Mutations in a nanobody against an integrase SAM-like N-terminal domain protein

The target is an integrase SAM-like N-terminal domain-containing protein from Bacteria, and the sequence used may be only one domain of it.
Target sequence: MNNLTDREINEAKKRTKYIYPDNISHEHNDCIKIAYEWLDAQKKNKSQTTKRFMLKHYIQEWSGKYISTSDVEVAATLHPEINGQYPFYNISSRLTEPSVSRLENIGEPEHSNTNRNKHKSEIYKLHE
The binder is a nanobody, a single antibody domain of 121 residues that reaches its target mainly through three loops, CDR1, CDR2 and CDR3.
Starting nanobody sequence: QVQLQESGGGLVQAGGSLRLSCAASGRTGLIAANGWYRQAPGKERELVATIFYNGATKYADSVRGRFTIARDNAKNTVYLQMNSLNPEDTAVYYCNANTLDPEDDDLYEYWGQGTQVTVSS

Here is the predicted structure of the unmutated complex.
Amino acid sequence: MNNLTDREINEAKKRTKYIYPDNISHEHNDCIKIAYEWLDAQKKNKSQTTKRFMLKHYIQEWSGKYISTSDVEVAATLHPEINGQYPFYNISSRLTEPSVSRLENIGEPEHSNTNRNKHKSEIYKLHE
Amino acid sequence: QVQLQESGGGLVQAGGSLRLSCAASGRTGLIAANGWYRQAPGKERELVATIFYNGATKYADSVRGRFTIARDNAKNTVYLQMNSLNPEDTAVYYCNANTLDPEDDDLYEYWGQGTQVTVSS
């Protein structure tokens, strides 16, 4: 279990090369923790994928929480096995559906929506 | 909207070289990746090379070491240098761009019209 601290997250924000440097958006560090857990569940490849994933949308639907592009970028910066730049990371095109148990120790980000009703397991080829 | 214009295709002898160009115009926004794809008659289109916004590159195994993708940001142009060509490289070559829209965080894909490359024995 990865217990990212606020200090680690806030330091990662400083070294993140945001794809939209003039439009950085972080609502709560728990959003970054959620994105981290989704990314951690994925198999890592040697090189960036060329597959066009709706990356932040997949994470939002899985978790039921709002997740920004900036949140995903910091989470990717924190992960020791992830390379690349949003939305093209070195994750397998055979996506792994993360267990919802990964969310049990992450607090509630400020809202709040029920995007889990839009979650579609069929986009995943593997399941935890 | 983005428009992509390919040039540089043609007929070349085996062992020769060609350089393809792809100029982007219009409201390009952020181009997260540029790519070259090819399609030979009767075959599916396949990825040849990609260059990402951060400068990383990716190549199909069949062209690794022979082809080089590069980007000139000042001209908004992507190049494919093709060396040591063989007849199996004969195909229509398409350039591609994937753009990110900061307003909706969606990825939009654009294609050129294609340029013919023919490699004779």
């Amino acid at each position: 279990m990865n217990n990212l601290t606020d200090r680690e997250i806030n330091e990662a924000k400083k070294r993140t090369k945001y794809i939209y440097p003039d439009n950085i958006s972080h609502e709560h560090n728990d959003c970054i923790k959620i994105a981290y857990e989704w990314l951690d569940a994925q198999k890592k490849n040697k090189s960036q994928t060329t597959k066009r994933f709706m990356l932040k949308h997949y994470i939002q639907e899985w978790s039921g929480k709002y997740i920004s592009t900036s949140d995903v970028e910091v989470a990717a910066t924190l992960h020791p096995e992830i390379n690349g730049q949003y939305p093209f990371y070195n994750i397998s095109s055979r996506l792994t559906e993360p267990s919802v148990s990964r969310l049990e120790n992450i607090g509630e980000p400020e809202h709040s929506n029920t995007n889990r009703n839009k979650h579609k397991s069929e986009i995943y080829k593997l399941h935890e | 909207q983005v428009q992509l214009q390919e040039s540089g295709g043609g007929l070349v002898q085996a062992g020769g070289s060609l350089r393809l160009s792809c100029a982007a115009s219009g409201r390009t926004g952020l181009i997260a990746a540029n790519g070259w794809y090819r399609q030979a008659p009767g075959k599916e289109r396949e990825l040849v090379a990609t260059i990402f916004y951060n400068g990383a590159t990716k190549y199909a195994d069949s062209v690794r070491g022979r082809f080089t993708i590069a980007r000139d940001n000042a001209k908004n142009t992507v190049y494919l240098q093709m060396n040591s060509l063989n007849p199996e490289d004969t195909a229509v070559y398409y350039c591609n761009a994937n753009t990110l829209d900061p307003e909706d965080d969606d990825l939009y894909e654009y294609w050129g019209q294609g340029t013919q490359v023919t490699v004779s024995s």

Residues are numbered sequentially along each chain as shown, so nanobody numbers may differ from standard antibody schemes. No experiment was carried out: the structures, and every effect on binding described here, are a model's predictions.

The site on the target is built mostly from loops. One stretch supplies Q48, T49, T50, R52, F53 and M54, another supplies Q85, Y86, P87 and F88, and I19, Y20 and N23 form a third patch. Helical residues K56, H57 and T69 lie at one side. The surface therefore mixes greasy and aromatic groups with polar ones and two positive charges, R52 and K56.

In the starting model, all three nanobody loops touched this surface. From CDR1, L30 lay against target I19 and Y20, while A32 and A33 sat against target F88. From CDR2, F52 contacted target Q48, T50 and F88, Y53 and N54 met target Q85, and K58 hydrogen-bonded to the backbone of target Q48. CDR3 did the most: L100 reached target I19, Y20, Y86 and P87, L107 covered target R52, P87 and F88, N98 and E109 met target R52, and D105 and D106 faced the helical side. Each trial below changed one nanobody residue in the best design so far, called the parent sequence.

Trial 1 was A32->G, in CDR1. The mutation is predicted to be very harmful, and the parent sequence stayed as it was. A32 had rested its small methyl group on target F88. With glycine there, the model could no longer place the nanobody reliably, so there are no new contacts to compare. Glycine has no side chain to offer F88 and makes a loop more flexible, and either could contribute.

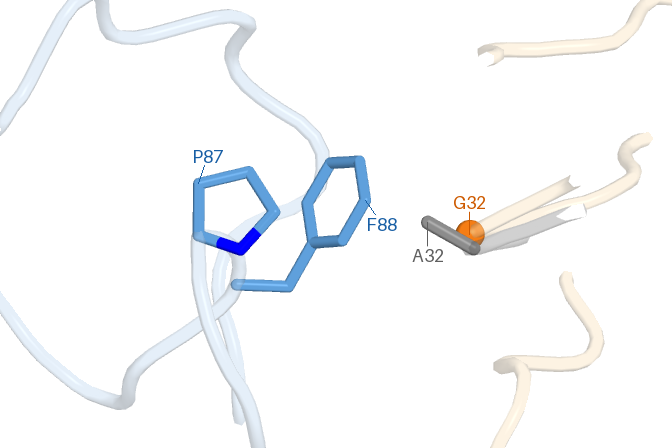
Close-up of A32->G in the nanobody, with the old side chain in gray, the new one in orange, and target residues P87 and F88 in blue. Each close-up shows one of several predicted models, with close polar atoms joined by dashes; the discussion ignores those that don't recur across predictions.

Trial 2 moved one residue along, with A33->Y. This too is predicted to be very harmful, and the mutation was dropped. A33 was another small residue against target F88, and the tyrosine variant gave no dependable placement. The likely reason is size: a bulky ring was introduced where the parent sequence had only a methyl group.

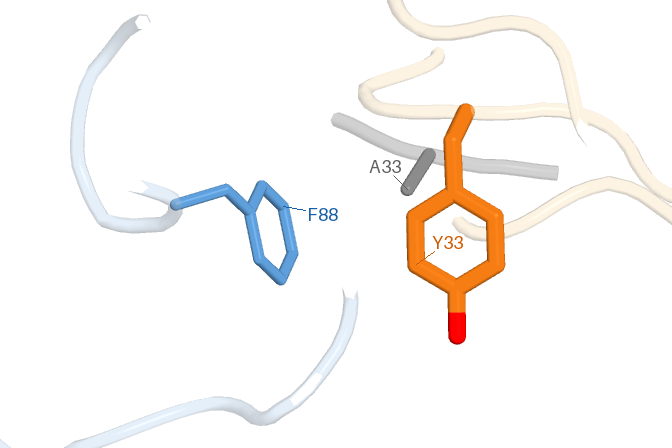
Close-up of A33->Y in the nanobody, with target residue F88.

Trial 3 turned to CDR2 with F52->L. The modelled interaction got plainly weaker, so F52 was kept. Leucine still touched the same three target residues, Q48, T50 and F88, but hydrogen bonds around it disappeared: N54 lost one to target Q85, and K58 lost one to the backbone of target Q48. Leucine is greasy but lacks the flat aromatic ring, which may matter beside target F88.

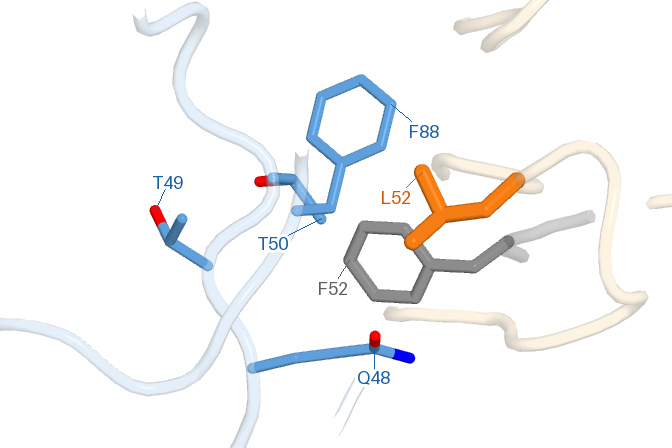
Close-up of F52->L in the nanobody, with target residues Q48, T49, T50 and F88.

Trial 4 was P102->F, in CDR3. It is predicted to be harmless, with no gain to justify carrying it forward. P102 had sat on target Y20. Phenylalanine kept that contact, reached target N23 and made a hydrogen bond to Y20 through its own backbone. Nearby, L100 and D104 gained backbone hydrogen bonds to target Y20 and H57, and D105 gained one to target Y86, while L100 gave up its contact with target P87. Why these additions brought no predicted benefit is not evident from the contacts. It is a useful caution against simply counting them.

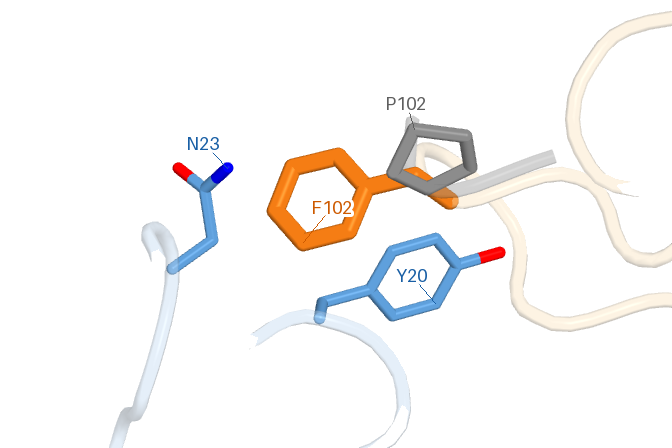
Close-up of P102->F in the nanobody, with target residues Y20 and N23.

Trial 5 returned to CDR2 with F52->P. The prediction was much worse than for the parent sequence, which again kept its phenylalanine. The ring had covered target Q48, T50 and F88, and with proline the model found no reliable placement. Proline is smaller, not aromatic, and restricts the backbone, so it probably cannot stand in for F52.

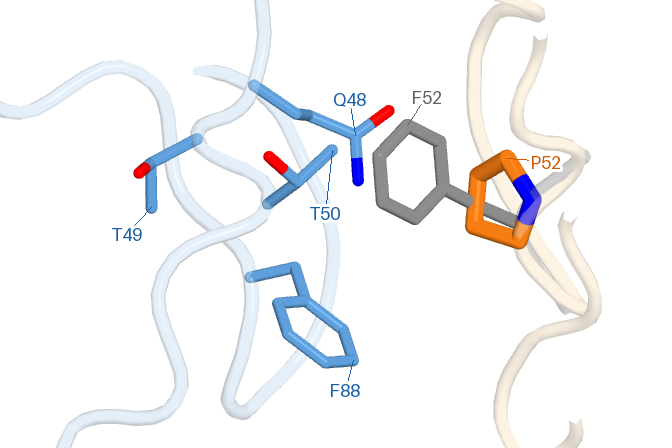
Close-up of F52->P in the nanobody, laid onto the earlier design's pose, with target residues Q48, T49, T50 and F88.

Trial 6 was D101->R, near the tip of CDR3. It is predicted to be helpful, and R101 became part of the parent sequence. D101 had made only slight contact with target Y20. R101 formed a hydrogen bond to Y20, but through its backbone, so the arginine side chain gets no direct credit from it. F52 also picked up a contact with target T49. The mutation swaps a negative charge for a positive one in an acidic loop, but the contacts do not show whether that is why it helped.

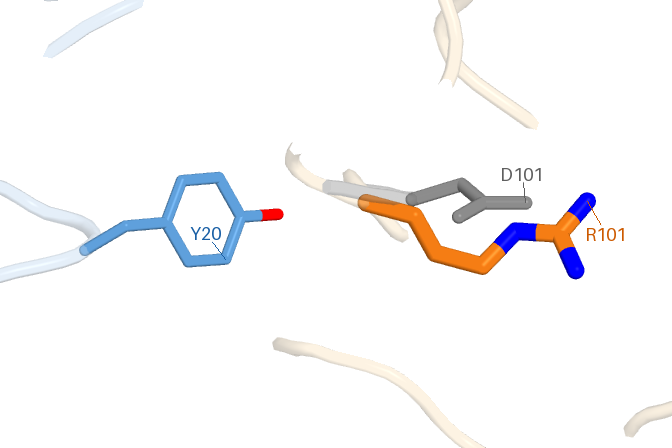
Close-up of D101->R in the nanobody, with target residue Y20.

Trial 7 tested L107->E, further along CDR3. The mutation is predicted to be very harmful, and L107 stayed. In the parent sequence, L107 lay on target R52 and P87 and held R52 with a backbone hydrogen bond. Glutamate kept only the contact with R52, losing P87 and the hydrogen bond. An acid might seem a good partner for a positively charged arginine, but here that attraction apparently did not make up for putting a charge where a greasy side chain had been.

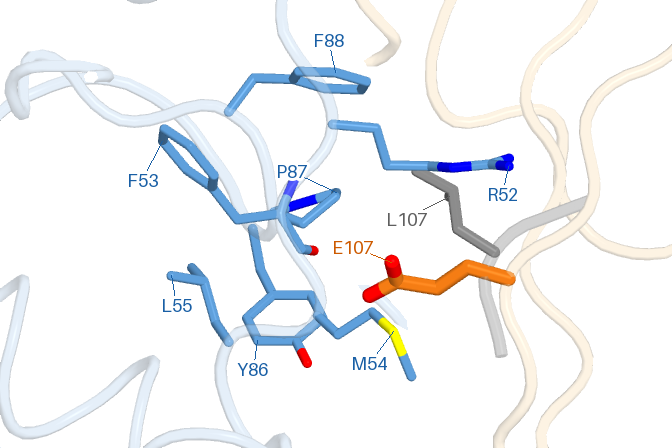
Close-up of L107->E in the nanobody, with target residues R52, F53, M54, L55, Y86, P87 and F88.

Trial 8 was D106->Y, right beside it. The modelled interaction got stronger, and Y106 joined R101 in the parent sequence. D106 had been only grazing target H57. Tyrosine lay against both H57 and target M54, and the neighbouring L107 now also reached target M54 and F88. A plausible reason is that the larger aromatic side chain covers a part of the target that the short acid left mostly open.

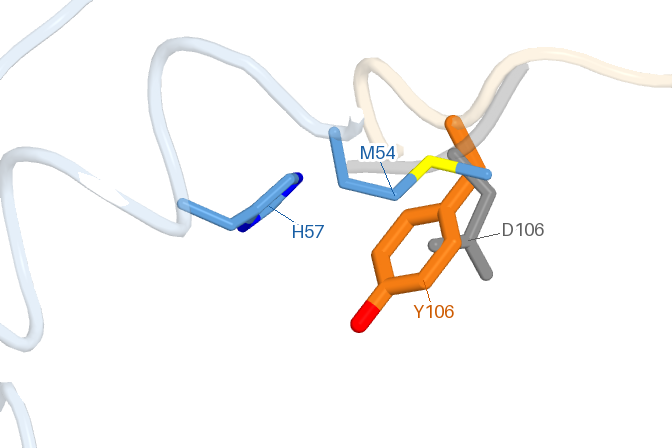
Close-up of D106->Y in the nanobody, with target residues M54 and H57.

Trial 9 was D105->W, one position back. This is also predicted to be helpful, and W105 was carried forward. D105 had touched target K56, an opposite charge, and hydrogen-bonded to target T69. Tryptophan gave up that hydrogen bond but lay across target Y20, K56 and T69 together. L30 gained a backbone hydrogen bond to target Y20, while R101 lost its own. The broad ring system probably gained more by spanning these residues than the acid did from its polar contacts.

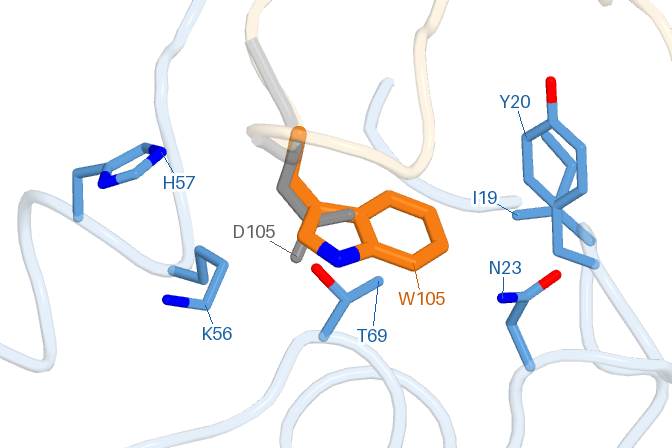
Close-up of D105->W in the nanobody, with target residues I19, Y20, N23, K56, H57 and T69.

Trial 10 went back to CDR1 with L30->Y. It is predicted to be harmless, and L30 was retained. Tyrosine kept the contacts with target I19 and Y20 and the backbone hydrogen bond to Y20, and its side chain added a hydrogen bond to the backbone of target Y86. Meanwhile Y53 and L100 lost contact with target I19, and N54 lost contact with target Q85. These losses may have offset the new bond.

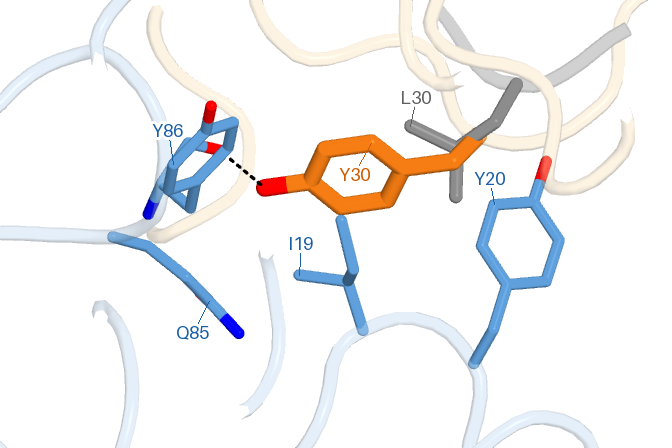
Close-up of L30->Y in the nanobody, with target residues I19, Y20, Q85 and Y86.

Trial 11 was Y53->F, in CDR2, which removes a single hydroxyl group. The outcome was essentially unchanged, and the parent sequence kept Y53. Both side chains lay on target I19 and Q85. The tyrosine hydroxyl had no recorded hydrogen bond to the target, which fits its loss having little effect.

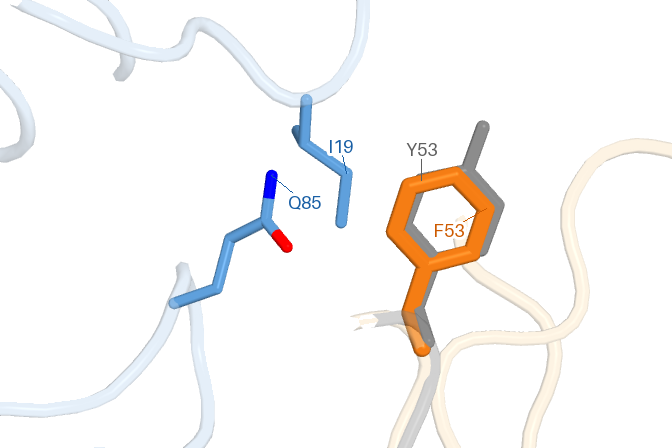
Close-up of Y53->F in the nanobody, with target residues I19 and Q85.

Trial 12 tried L107->W. It is predicted to be very harmful, so leucine remained at 107. Before the change, L107 touched target R52, M54, P87 and F88 and made its backbone hydrogen bond to R52. Tryptophan lost M54 and that bond, though its side chain gained a hydrogen bond to the backbone of target F53. Contacts elsewhere slipped as well: A33 lost target F88, T50 lost target T50, and F52 lost target Q48. Tryptophan is greasy enough, so its bulk is the likelier problem.

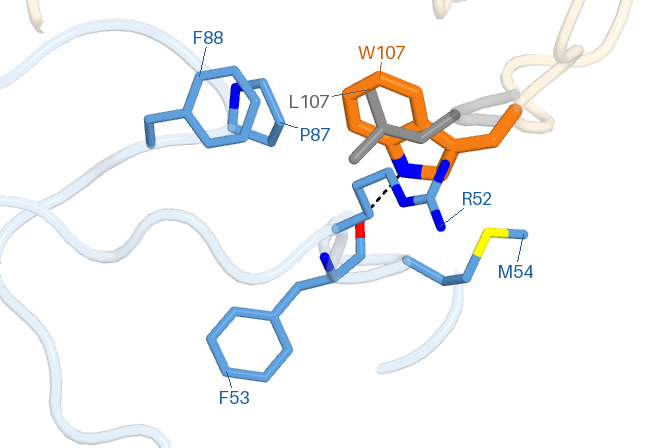
Close-up of L107->W in the nanobody, with target residues R52, F53, M54, P87 and F88.

Trial 13 was Y53->W. Like the phenylalanine change there, it is predicted to be harmless and was not adopted. Tryptophan kept target I19 and Q85, added K17 and Y18, and hydrogen-bonded to the backbone of target Y86. In exchange, L30 lost its contact with target I19 and its hydrogen bond to Y20, and A32 lost target F88. The wider reach may have been paid for in CDR1.

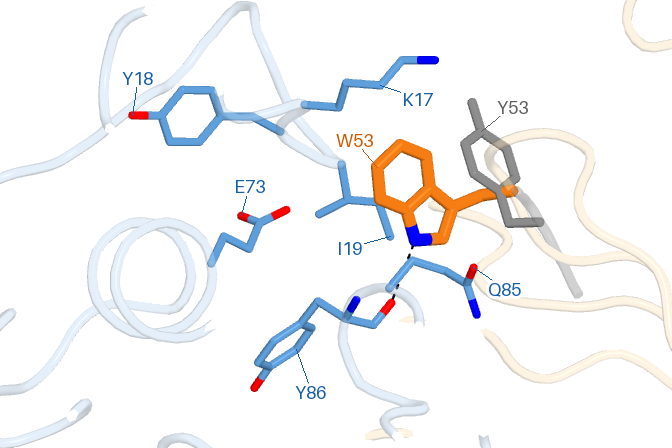
Close-up of Y53->W in the nanobody, with target residues K17, Y18, I19, E73, Q85 and Y86.

Trial 14 was W105->T, in CDR3. The modelled interaction got far weaker, and W105 was kept. Where tryptophan had covered target Y20, K56 and T69, threonine only skimmed K56, T69 and Y86. D104 also lost its backbone hydrogen bond to target H57. Threonine is probably too small to fill the space tryptophan had occupied.

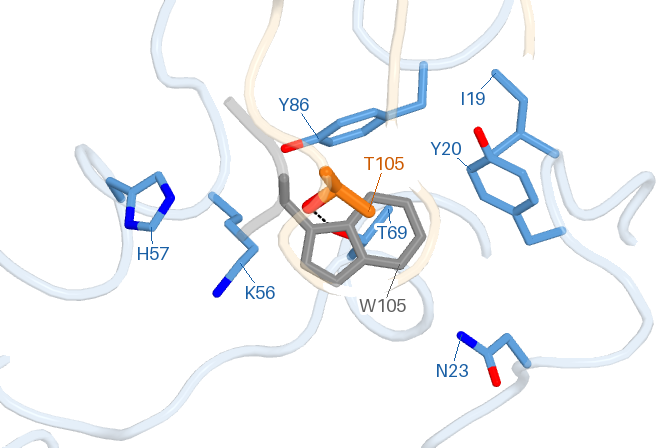
Close-up of W105->T in the nanobody, with target residues I19, Y20, N23, K56, H57, T69 and Y86.

Trial 15 put a greasier residue at the same place, W105->I. It too is predicted to be very harmful, leaving the parent sequence unchanged. Isoleucine still touched target Y20 and T69 but lost K56, and the backbone hydrogen bonds from L30 to target Y20 and from D104 to target H57 were gone. Greasiness alone therefore seems insufficient here; the breadth or aromatic character of tryptophan appears to matter.

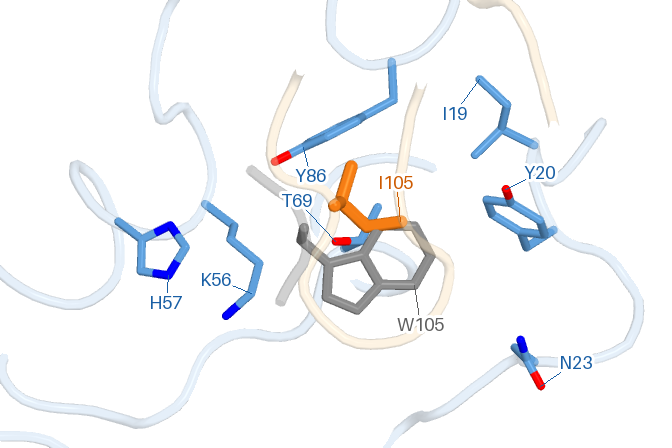
Close-up of W105->I in the nanobody, with target residues I19, Y20, N23, K56, H57, T69 and Y86.

The best design overall was the one reached in trial 9, carrying D101->R, D106->Y and D105->W. Its predicted binding is much stronger than that of the starting nanobody.
Final nanobody sequence: QVQLQESGGGLVQAGGSLRLSCAASGRTGLIAANGWYRQAPGKERELVATIFYNGATKYADSVRGRFTIARDNAKNTVYLQMNSLNPEDTAVYYCNANTLRPEDWYLYEYWGQGTQVTVSS

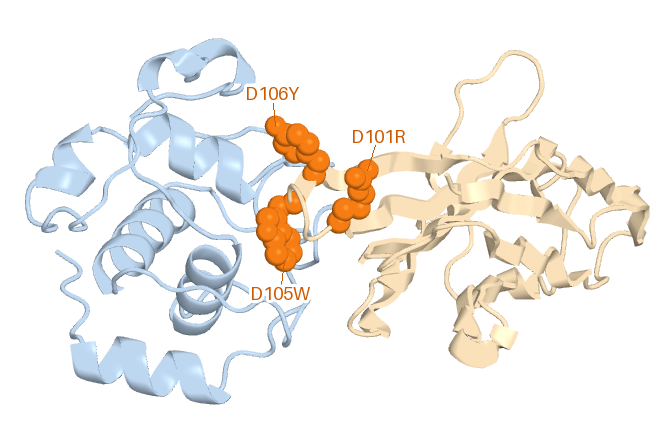
The whole final complex, with the target in pale blue, the nanobody in pale orange, and the side chains that differ from the start shown as orange spheres.

Taken together, the predictions favor a binder that sets aromatic side chains from CDR3 against the helical side of this target. Position 105 wants tryptophan, spanning target Y20, K56 and T69; aspartate was weaker, and threonine and isoleucine were poor replacements for the tryptophan. Position 106 favors tyrosine over aspartate, against target M54 and H57. Position 107 wants a mid-sized greasy residue: leucine suits the surface formed by target R52, M54, P87 and F88, whereas charged glutamate and bulky tryptophan both failed in the model. In CDR2, position 52 favors phenylalanine over leucine and, more strongly, over proline. In CDR1, alanine is the safer choice at 32 and 33, since glycine at the first and tyrosine at the second were both predicted to be very harmful.

Other positions are more forgiving. Position 53 accepted tyrosine, phenylalanine or tryptophan, position 30 accepted leucine or tyrosine, and position 102 accepted proline or phenylalanine, though that last change was tested only in the starting design. Arginine is favored over aspartate at 101, for reasons the contacts leave open. The main things to avoid are a charge at 107, bulk at 33 or 107, and the loss of the large aromatic side chains at 52 and 105. New contacts are not a goal in themselves, because several mutations added them with no predicted benefit.